# Shaping a nanobody against a Spiroplasma transposase family protein

The target is a transposase family protein from an unclassified Spiroplasma: MTYFELKDKSDQYFRKIVGINKLVFNEILNILLEHQKLKTTIGGRPYKMSIEDRLVMSLRYLYENRTYHSIGAEYGMVDTTALRNIRSIEDILIKNNKFNNLTNKNIFLKRRIKK

The starting nanobody, numbered sequentially along its chain: EVQLVESGGGVVQPGGSLRLSCAASGFPVSTSDMYWYRQAAGIERELIAAIESNGSTNYVDSVKGRFTISRDNSENTMYLQMNSLRAEDTGLYYCATVLRDRRGVSYRYWGQGTLVTVSS

Structure prediction before any mutation:
Amino acid sequence: MTYFELKDKSDQYFRKIVGINKLVFNEILNILLEHQKLKTTIGGRPYKMSIEDRLVMSLRYLYENRTYHSIGAEYGMVDTTALRNIRSIEDILIKNNKFNNLTNKNIFLKRRIKK
Amino acid sequence: EVQLVESGGGVVQPGGSLRLSCAASGFPVSTSDMYWYRQAAGIERELIAAIESNGSTNYVDSVKGRFTISRDNSENTMYLQMNSLRAEDTGLYYCATVLRDRRGVSYRYWGQGTLVTVSS
């Protein structure tokens, strides 16, 4: 499931797939884009997967309580690559004060504490 | 070159109305998700409204029913109609978009902002 496939769906459908609405998704995306802007001054190749798709994968991993193997297979990567992508996004968000104020912080914690 | 230029801000009394414009160049508004943010003094920018490329609109609760986001694709311009303005609506209003380049790298673009002052 890619961001391109999701962006044109209803807000209700989007929330059922990724666990948050489109406005909250955009706020999280803004945090990631600001971080990306700061890092691009060093150079290097961009990721093959867009930052939007990486965020969708990470949110689905948490919301659906997936394994790295399972979510990685869906997105065409091995489990260690999925882990690196998801941890990279989590590390950026955990350290960001704007993210700490977002209403959906508990969704990530609930997904990590699998019932 | 991607540019966003806001206009239409000004001084208005409580209960009044203003219409903001965001003139876009370097990309088509019709294929882009567009956003309005506002920034009150001493506060971080907050997202208030969005219009998606498919025409769907979304609003935060504090502006629902009072603000209407729209666009005119032939003028490549997005609008924010603000009715029933309150003192707490005072601030600098920015339009924004997110675009991807040929490599798939995403960039957020901001306008410079237009000031709205709601005072008696």

Nothing here is measured in a lab: every structure is computed, and every effect is judged from a model's assessment of the predicted interface.

## The CDR3 loop with CDR1 and CDR2

Q: What does R103Q, in the binder's CDR3, do in round 1?

A: Predicted affinity falls. R103 only grazes target P46, and with glutamine the model cannot place the binder reliably. The substitution removes a positive charge, but so faint a contact does not explain the loss.

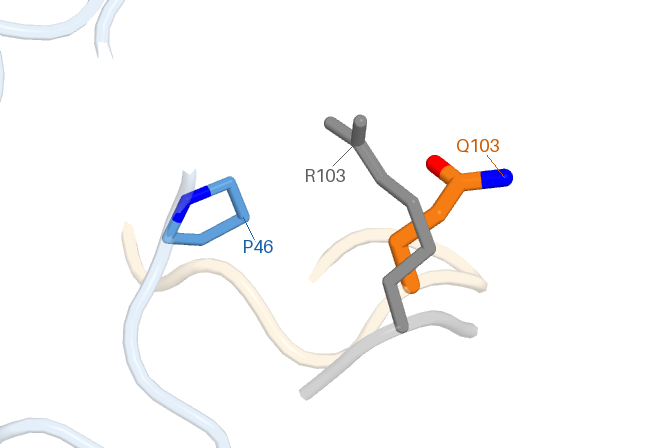
R103Q near target P46, with the old side chain in gray, the new one in orange and the target in blue. The close-ups each come from a single predicted structure, whose polar contacts are dashed; the text counts only contacts that most of the models share.

Q: Round 2 pairs CDR1 and CDR3 substitutions in Y35V/S106T. What happens?

A: The design is far less likely to bind, by the model. Y35 rests against target N26 and hydrogen-bonds to it, while S106 makes a hydrogen bond to target E52 and a backbone one with target Q36. Valine lacks tyrosine's reach and hydroxyl, and threonine adds a methyl group. Either could be responsible, and no dependable complex emerges.

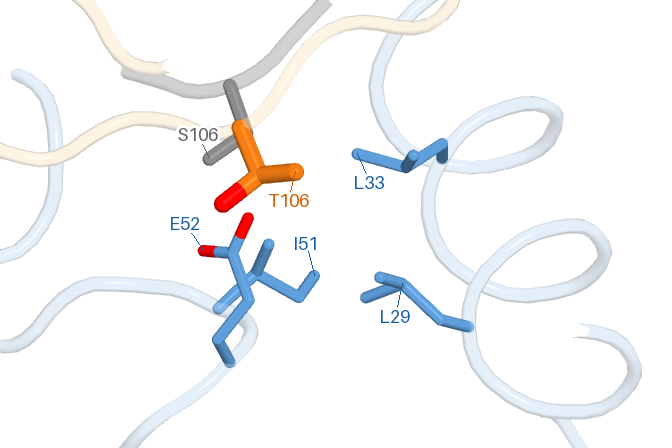
S106T overlaid on the earlier pose, beside target L29, L33, I51 and E52.

Q: How does V98R/S106M, entirely within CDR3, fare in round 3?

A: It brings a large predicted loss. V98 makes a hydrophobic contact with target L33, where a long, charged arginine may fit poorly. Methionine also removes the hydroxyl of binder S106. The variant's placement is too uncertain to show new contacts.

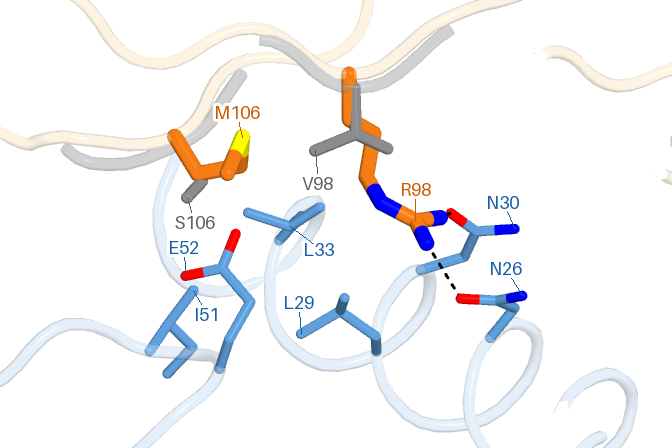
V98R/S106M with target N26, L29, N30, L33, I51 and E52.

Q: What about D33I/R100N, in CDR1 and CDR3, in round 4?

A: Predicted affinity drops sharply. D33 forms a salt bridge with target K7, which isoleucine cannot do, whereas R100 merely brushes target S50 and E52. The missing bridge is a plausible cause, but the substitutions come together and the model finds no convincing arrangement.

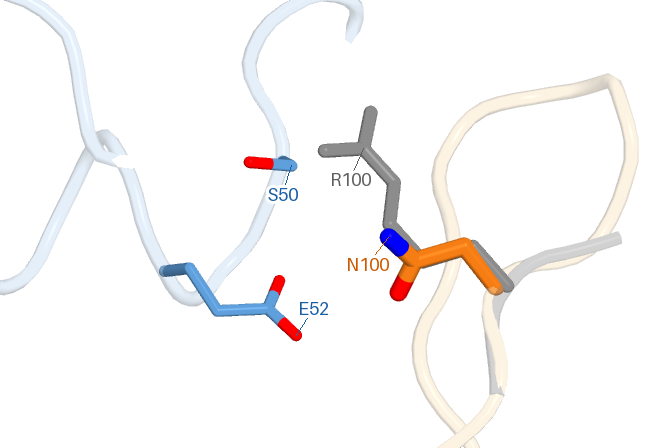
R100N superimposed on the earlier pose, near target S50 and E52.

Q: Round 5 makes one CDR2 substitution, N58D. What is its effect?

A: It is predicted to weaken binding greatly. N58 lies against target L23. Aspartate has nearly the same shape but carries a negative charge, which may be unwelcome beside a hydrophobic side chain. There is no trustworthy pose to check this against.

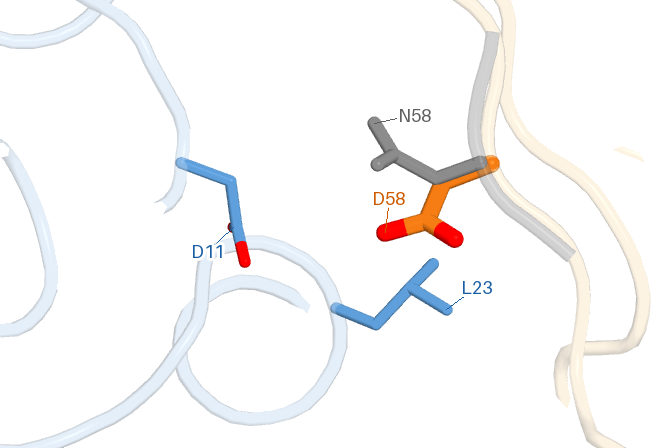
N58D with target D11 and L23.

Q: In round 6, what comes of S106N/R108K in CDR3?

A: Predicted affinity is much lower. R108 hydrogen-bonds to target N26 and N30 and leans on the latter. Lysine keeps the charge but lacks arginine's broad array of hydrogen-bond donors, and asparagine may disturb the bonds from S106 to target Q36 and E52. The binding geometry is unresolved, as is each substitution's share.

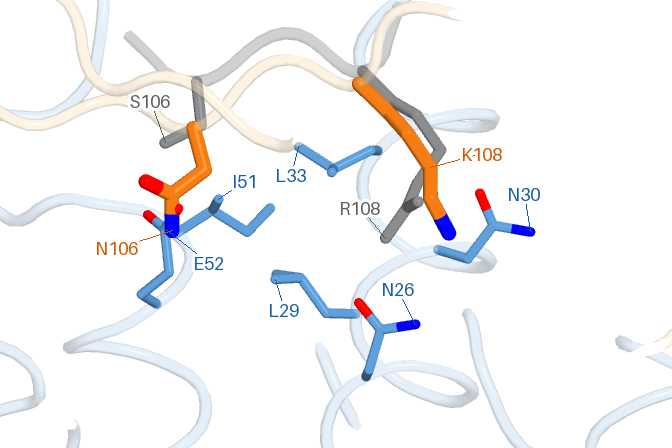
S106N/R108K placed on the earlier pose, among target N26, N30, L33 and E52.

Q: Round 7 puts aromatic rings in CDR2 and CDR3 with N58W/S106F. How does the model respond?

A: With a large predicted loss. Bulky rings replace the compact side chains that meet target L23 (binder N58) and target Q36 and E52 (binder S106). Crowding or lost hydrogen bonding could explain why no clear binding mode appears.

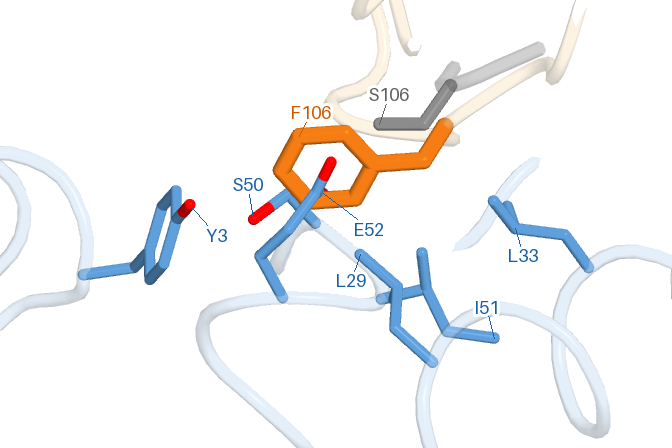
S106F overlaid on the earlier pose, near target Y3, L29, L33 and E52.

Q: What does V98T, in CDR3, do in round 8?

A: Predicted affinity rises, and this design becomes the parent sequence. Threonine swaps one of valine's methyl groups for a hydroxyl, and packing against target L33 gives way to light contact with target L33 and E52. A small polar residue may suit this border between hydrophobic and charged surface.

Elsewhere, binder L47 gains a backbone hydrogen bond with target E27, and binder R108 settles against target L33 while losing its bond to target N26. Binder Y37 loses its bonds to target N26 and E27. No single contact clearly accounts for the gain.

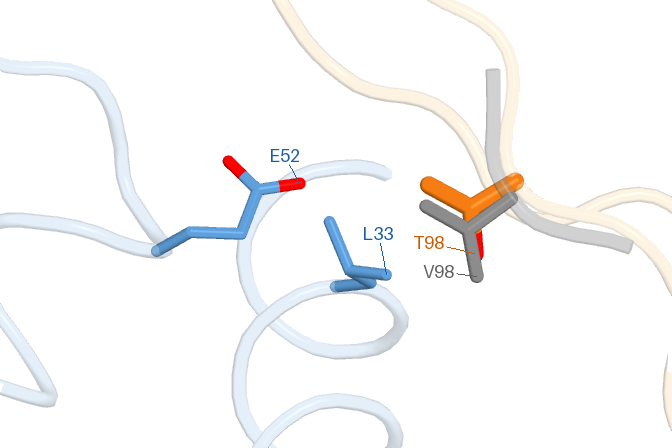
V98T beside target L33 and E52.

Q: With T98 in place, how does round 9's R103Y/S106Y in CDR3 turn out?

A: The model makes binding far less likely. R103 has no lasting target contact in this parent sequence, while S106 still bonds to target Q36 and E52. A ring may be too large for the serine's site, though the variant cannot be placed with confidence and R103Y may contribute.

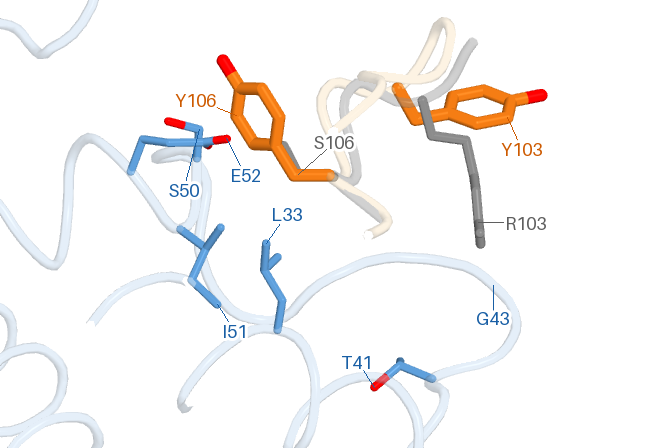
R103Y/S106Y set on the earlier pose, with target L33, T41, G43 and E52.

## Around CDR1 and CDR2

Q: Round 10 repeats N58D in CDR2, now alongside T98. What is the result?

A: Again, predicted affinity falls steeply. This time the contacts are visible: D58 keeps the asparagine's packing against target L23, but its negative charge sits close to target D11. Repulsion between the two carboxylates is the likely cost.

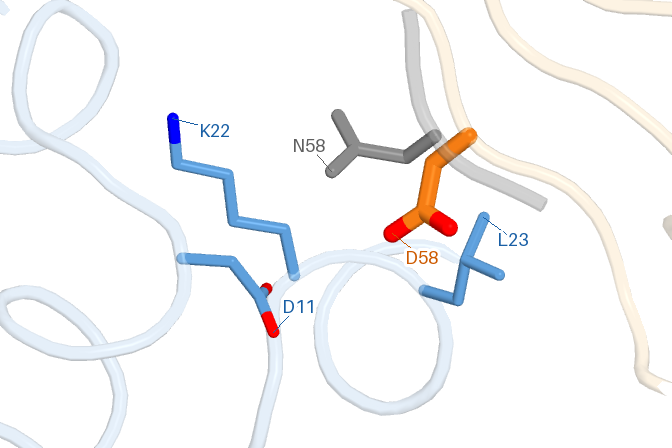
N58D among target D11, K22 and L23.

Q: What follows from S53E/R100Y, in CDR2 and CDR3, in round 11?

A: A large predicted loss. In this parent sequence, R100 forms a salt bridge with target E52, and S53 just skims target K7. Tyrosine cannot keep that bridge. Glutamate could in principle pair with the lysine, but the model offers no reliable structure showing it.

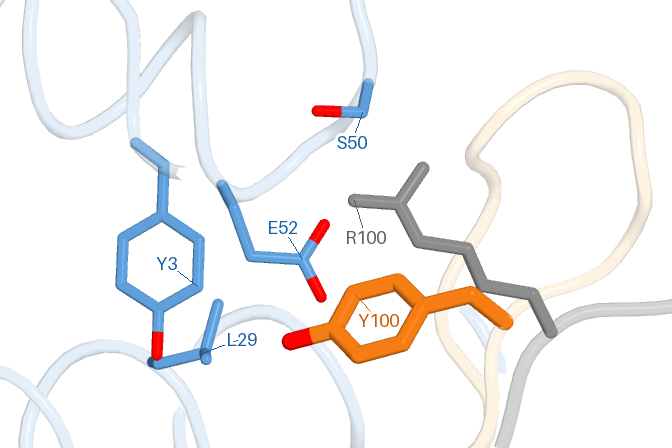
R100Y superimposed on the earlier pose, near target Y3, L29, S50 and E52.

Q: Round 12 tries E52F in the binder's CDR2. How does it do?

A: Predicted affinity is far lower. Binder E52 forms a salt bridge with target K22, and phenylalanine offers neither a charge nor a polar group in exchange. Losing that polar partner probably matters, although the new ring's position is uncertain.

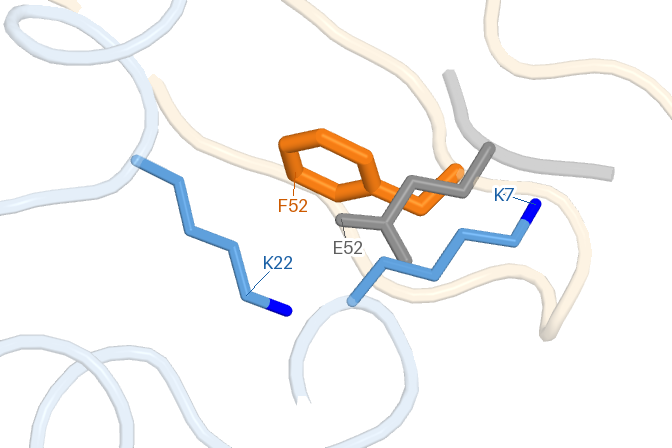
Binder substitution E52F with target K7 and K22.

Q: And D33Q/R103E, in CDR1 and CDR3, in round 13?

A: The pair is predicted to weaken binding severely. Neutral glutamine cannot reproduce the salt bridge from D33 to target K7. R103E reverses a charge at a position with no stable target contact. Without a settled complex, neither can be cleared of blame.

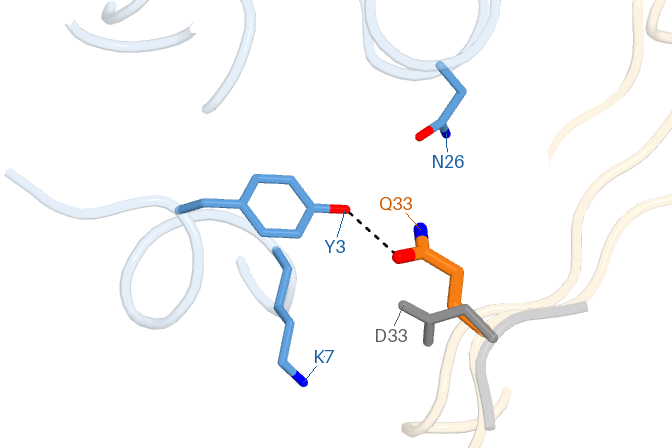
D33Q near target Y3, K7 and N26.

Q: Round 14 replaces tyrosines in CDR1 and CDR2 with Y35A/Y59I. What changes?

A: Predicted affinity plunges. Alanine removes the ring and hydroxyl that Y35 presents to target N26, whereas Y59 has only a glancing contact with target L23. That suggests Y35A as the costlier change, but it is not tested alone and the variant's pose is unclear.

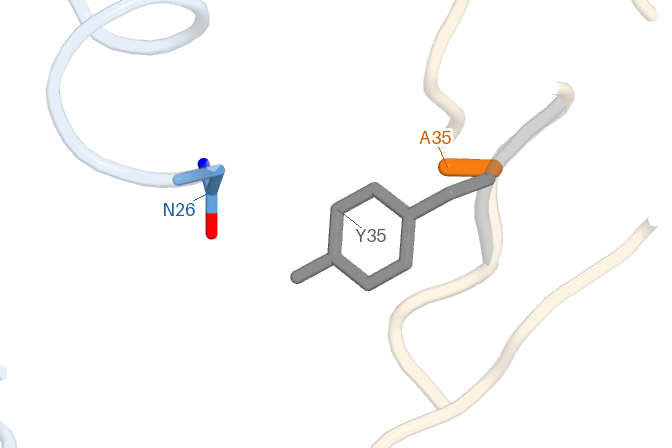
Y35A overlaid on the earlier pose, opposite target N26.

Q: What does D33V, in CDR1, do by itself in round 15?

A: The design is much less likely to bind, by the model. Valine cannot form the salt bridge with target K7, and no credible complex results. With nothing else changed, this supports the inference that lost charge pairing also hurts the D33I and D33Q variants.

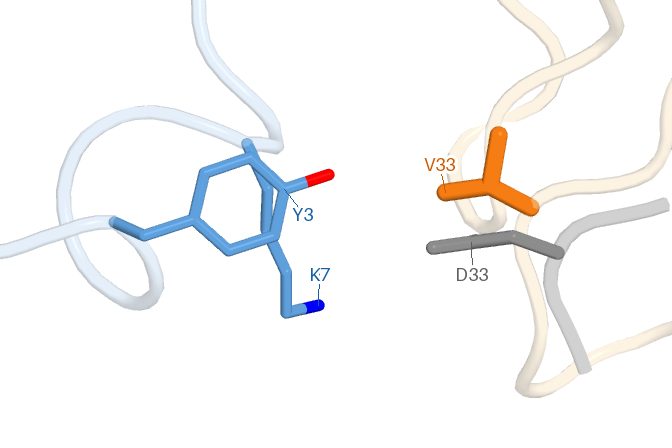
D33V beside target Y3 and K7.

## The target helix around L33

Q: Round 16 combines S32A/R108L, in CDR1 and CDR3. Where does that lead?

A: To a predicted gain, so both substitutions join T98 in the parent sequence. R108 lies against target L33, whereas L108 nestles against target N30, L33 and E34. Leucine plausibly fits the nonpolar parts of this helical surface better. Binder position 32 has no consistent target contact before or after, though an indirect contribution remains possible.

Meanwhile, binder Y37 gains a hydrogen bond to target N30, and binder V60 and T98 pack against target L23 and L33, respectively. Binder Y35 loses its hydrogen bond to target N26.

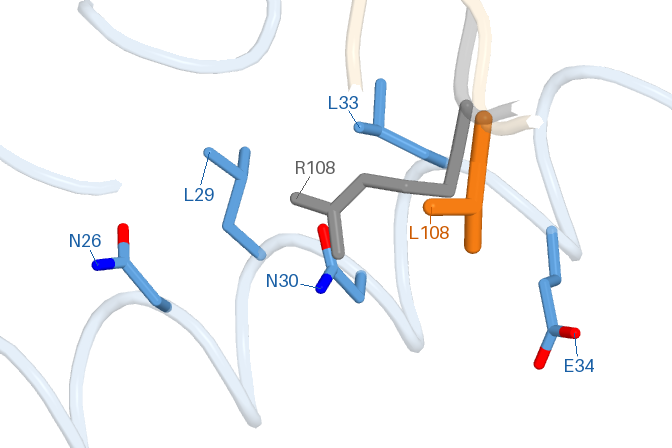
R108L with target N26, L29, N30, L33 and E34.

## CDR2 and the charged residues facing it

Q: How does S30G/N58D, in CDR1 and CDR2, fare in round 17?

A: Predicted affinity is lower. Neither serine nor glycine at binder position 30 holds a contact with the target. D58 retains the contact with target L23 but again approaches target D11, consistent with the repulsion inferred earlier. The glycine's own effect is not isolated.

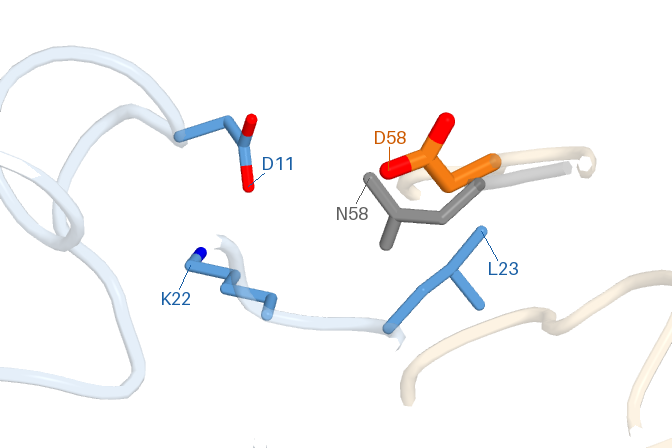
N58D alongside target D11, K22 and L23.

Q: Round 18 changes neighbors in the binder's CDR2 with E52Y/S53D. What is the outcome?

A: The pair is predicted to strengthen binding and is carried into the parent sequence. Binder position 52 gives up its salt bridge with target K22, but the tyrosine lies against target K22 and N26 and hydrogen-bonds to the latter. D53 turns serine's faint contact with target K7 into a salt bridge, despite the like charge of nearby target D8. Binder N58 gains a hydrogen bond to target D11, while binder V60 leaves target L23.

The contrast with E52F could reflect tyrosine's hydroxyl, compensation by D53 or the changed parent sequence.

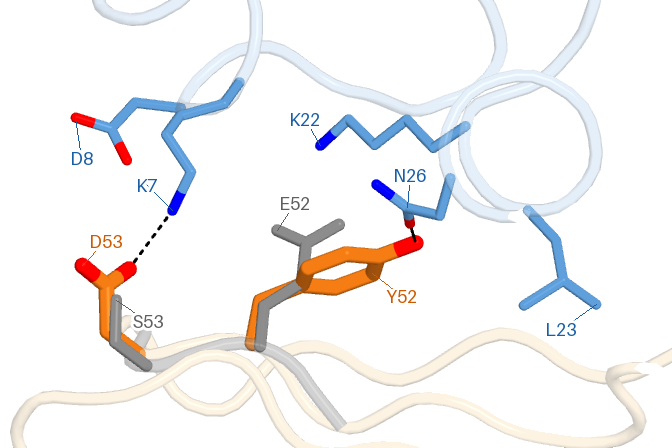
E52Y/S53D with target K7, D8, K22, L23 and N26.

Q: What happens with Y52E/N54D, also in CDR2, in round 19?

A: Predicted affinity falls, so the parent sequence stays. The restored glutamate forms salt bridges with target K7 and K22, but the tyrosine's packing and its bond to target N26 disappear, as does the bond from binder N58 to target D11. D54 loses the asparagine's light touch on target K7 and D8.

Binder V60 regains target L23, and binder D53 is no longer close to target D8, yet these changes do not compensate. Tyrosine may be worth more here than the salt bridges, or acids at binder positions 52 to 54 may concentrate too much charge.

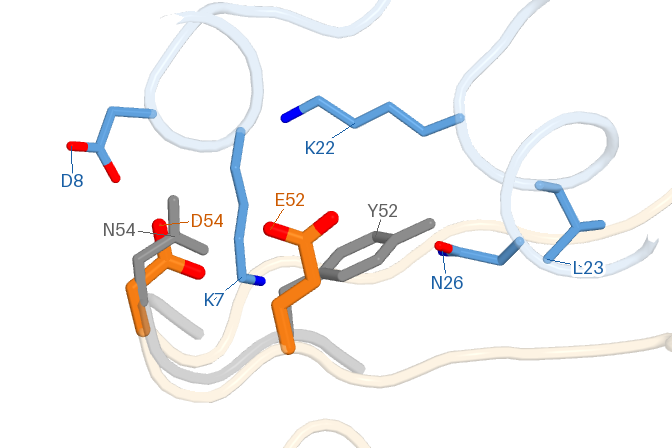
Y52E/N54D with target K7, D8, K22, L23 and N26.

## The whole interface

The best design comes from round 18 and carries S32A/E52Y/S53D/V98T/R108L. Its predicted affinity is far higher than that of the starting nanobody, and the model is confident in its interface.

Its sequence: EVQLVESGGGVVQPGGSLRLSCAASGFPVSTADMYWYRQAAGIERELIAAIYDNGSTNYVDSVKGRFTISRDNSENTMYLQMNSLRAEDTGLYYCATTLRDRRGVSYLYWGQGTLVTVSS

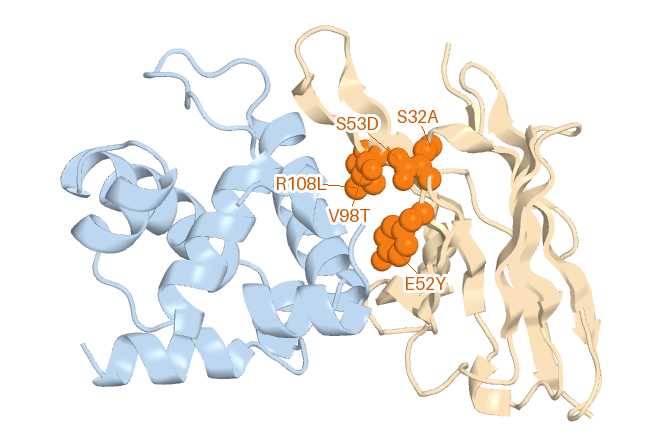
The whole final complex, with the target in pale blue, the binder in pale orange and side chains that differ from the start as orange spheres.

The predictions favor acidic partners for target K7: aspartate at binder position 33, where every replacement tried accompanies a large predicted loss, and at 53 in combination with Y52. That tyrosine supplies a ring and a hydroxyl for the surface at target K22 and N26. Binder position 58 does best as neutral asparagine, which touches target L23 and hydrogen-bonds to target D11.

Around target L33, they favor modest side chains on the binder: threonine at 98, leucine at 108 (introduced with A32) and serine at 106. Every larger residue tried at 106 comes with a large predicted loss, although always beside another substitution. Binder R100 adds a salt bridge to target E52 and packing against target F4, while binder Y35 covers target N26. The framework contributes too, though it is never varied: binder Y37, E44, L47 and W110 meet target N30, K98, E27 and E34, respectively.

The predictions argue against a negative charge at binder position 58, a neutral residue at 33, and E52F or R103Q on their own. More tentatively, since the evidence comes from paired substitutions, they disfavor shrinking binder Y35, replacing binder R100, adding bulk at 98 or 106, and filling positions 52 to 54 with acids.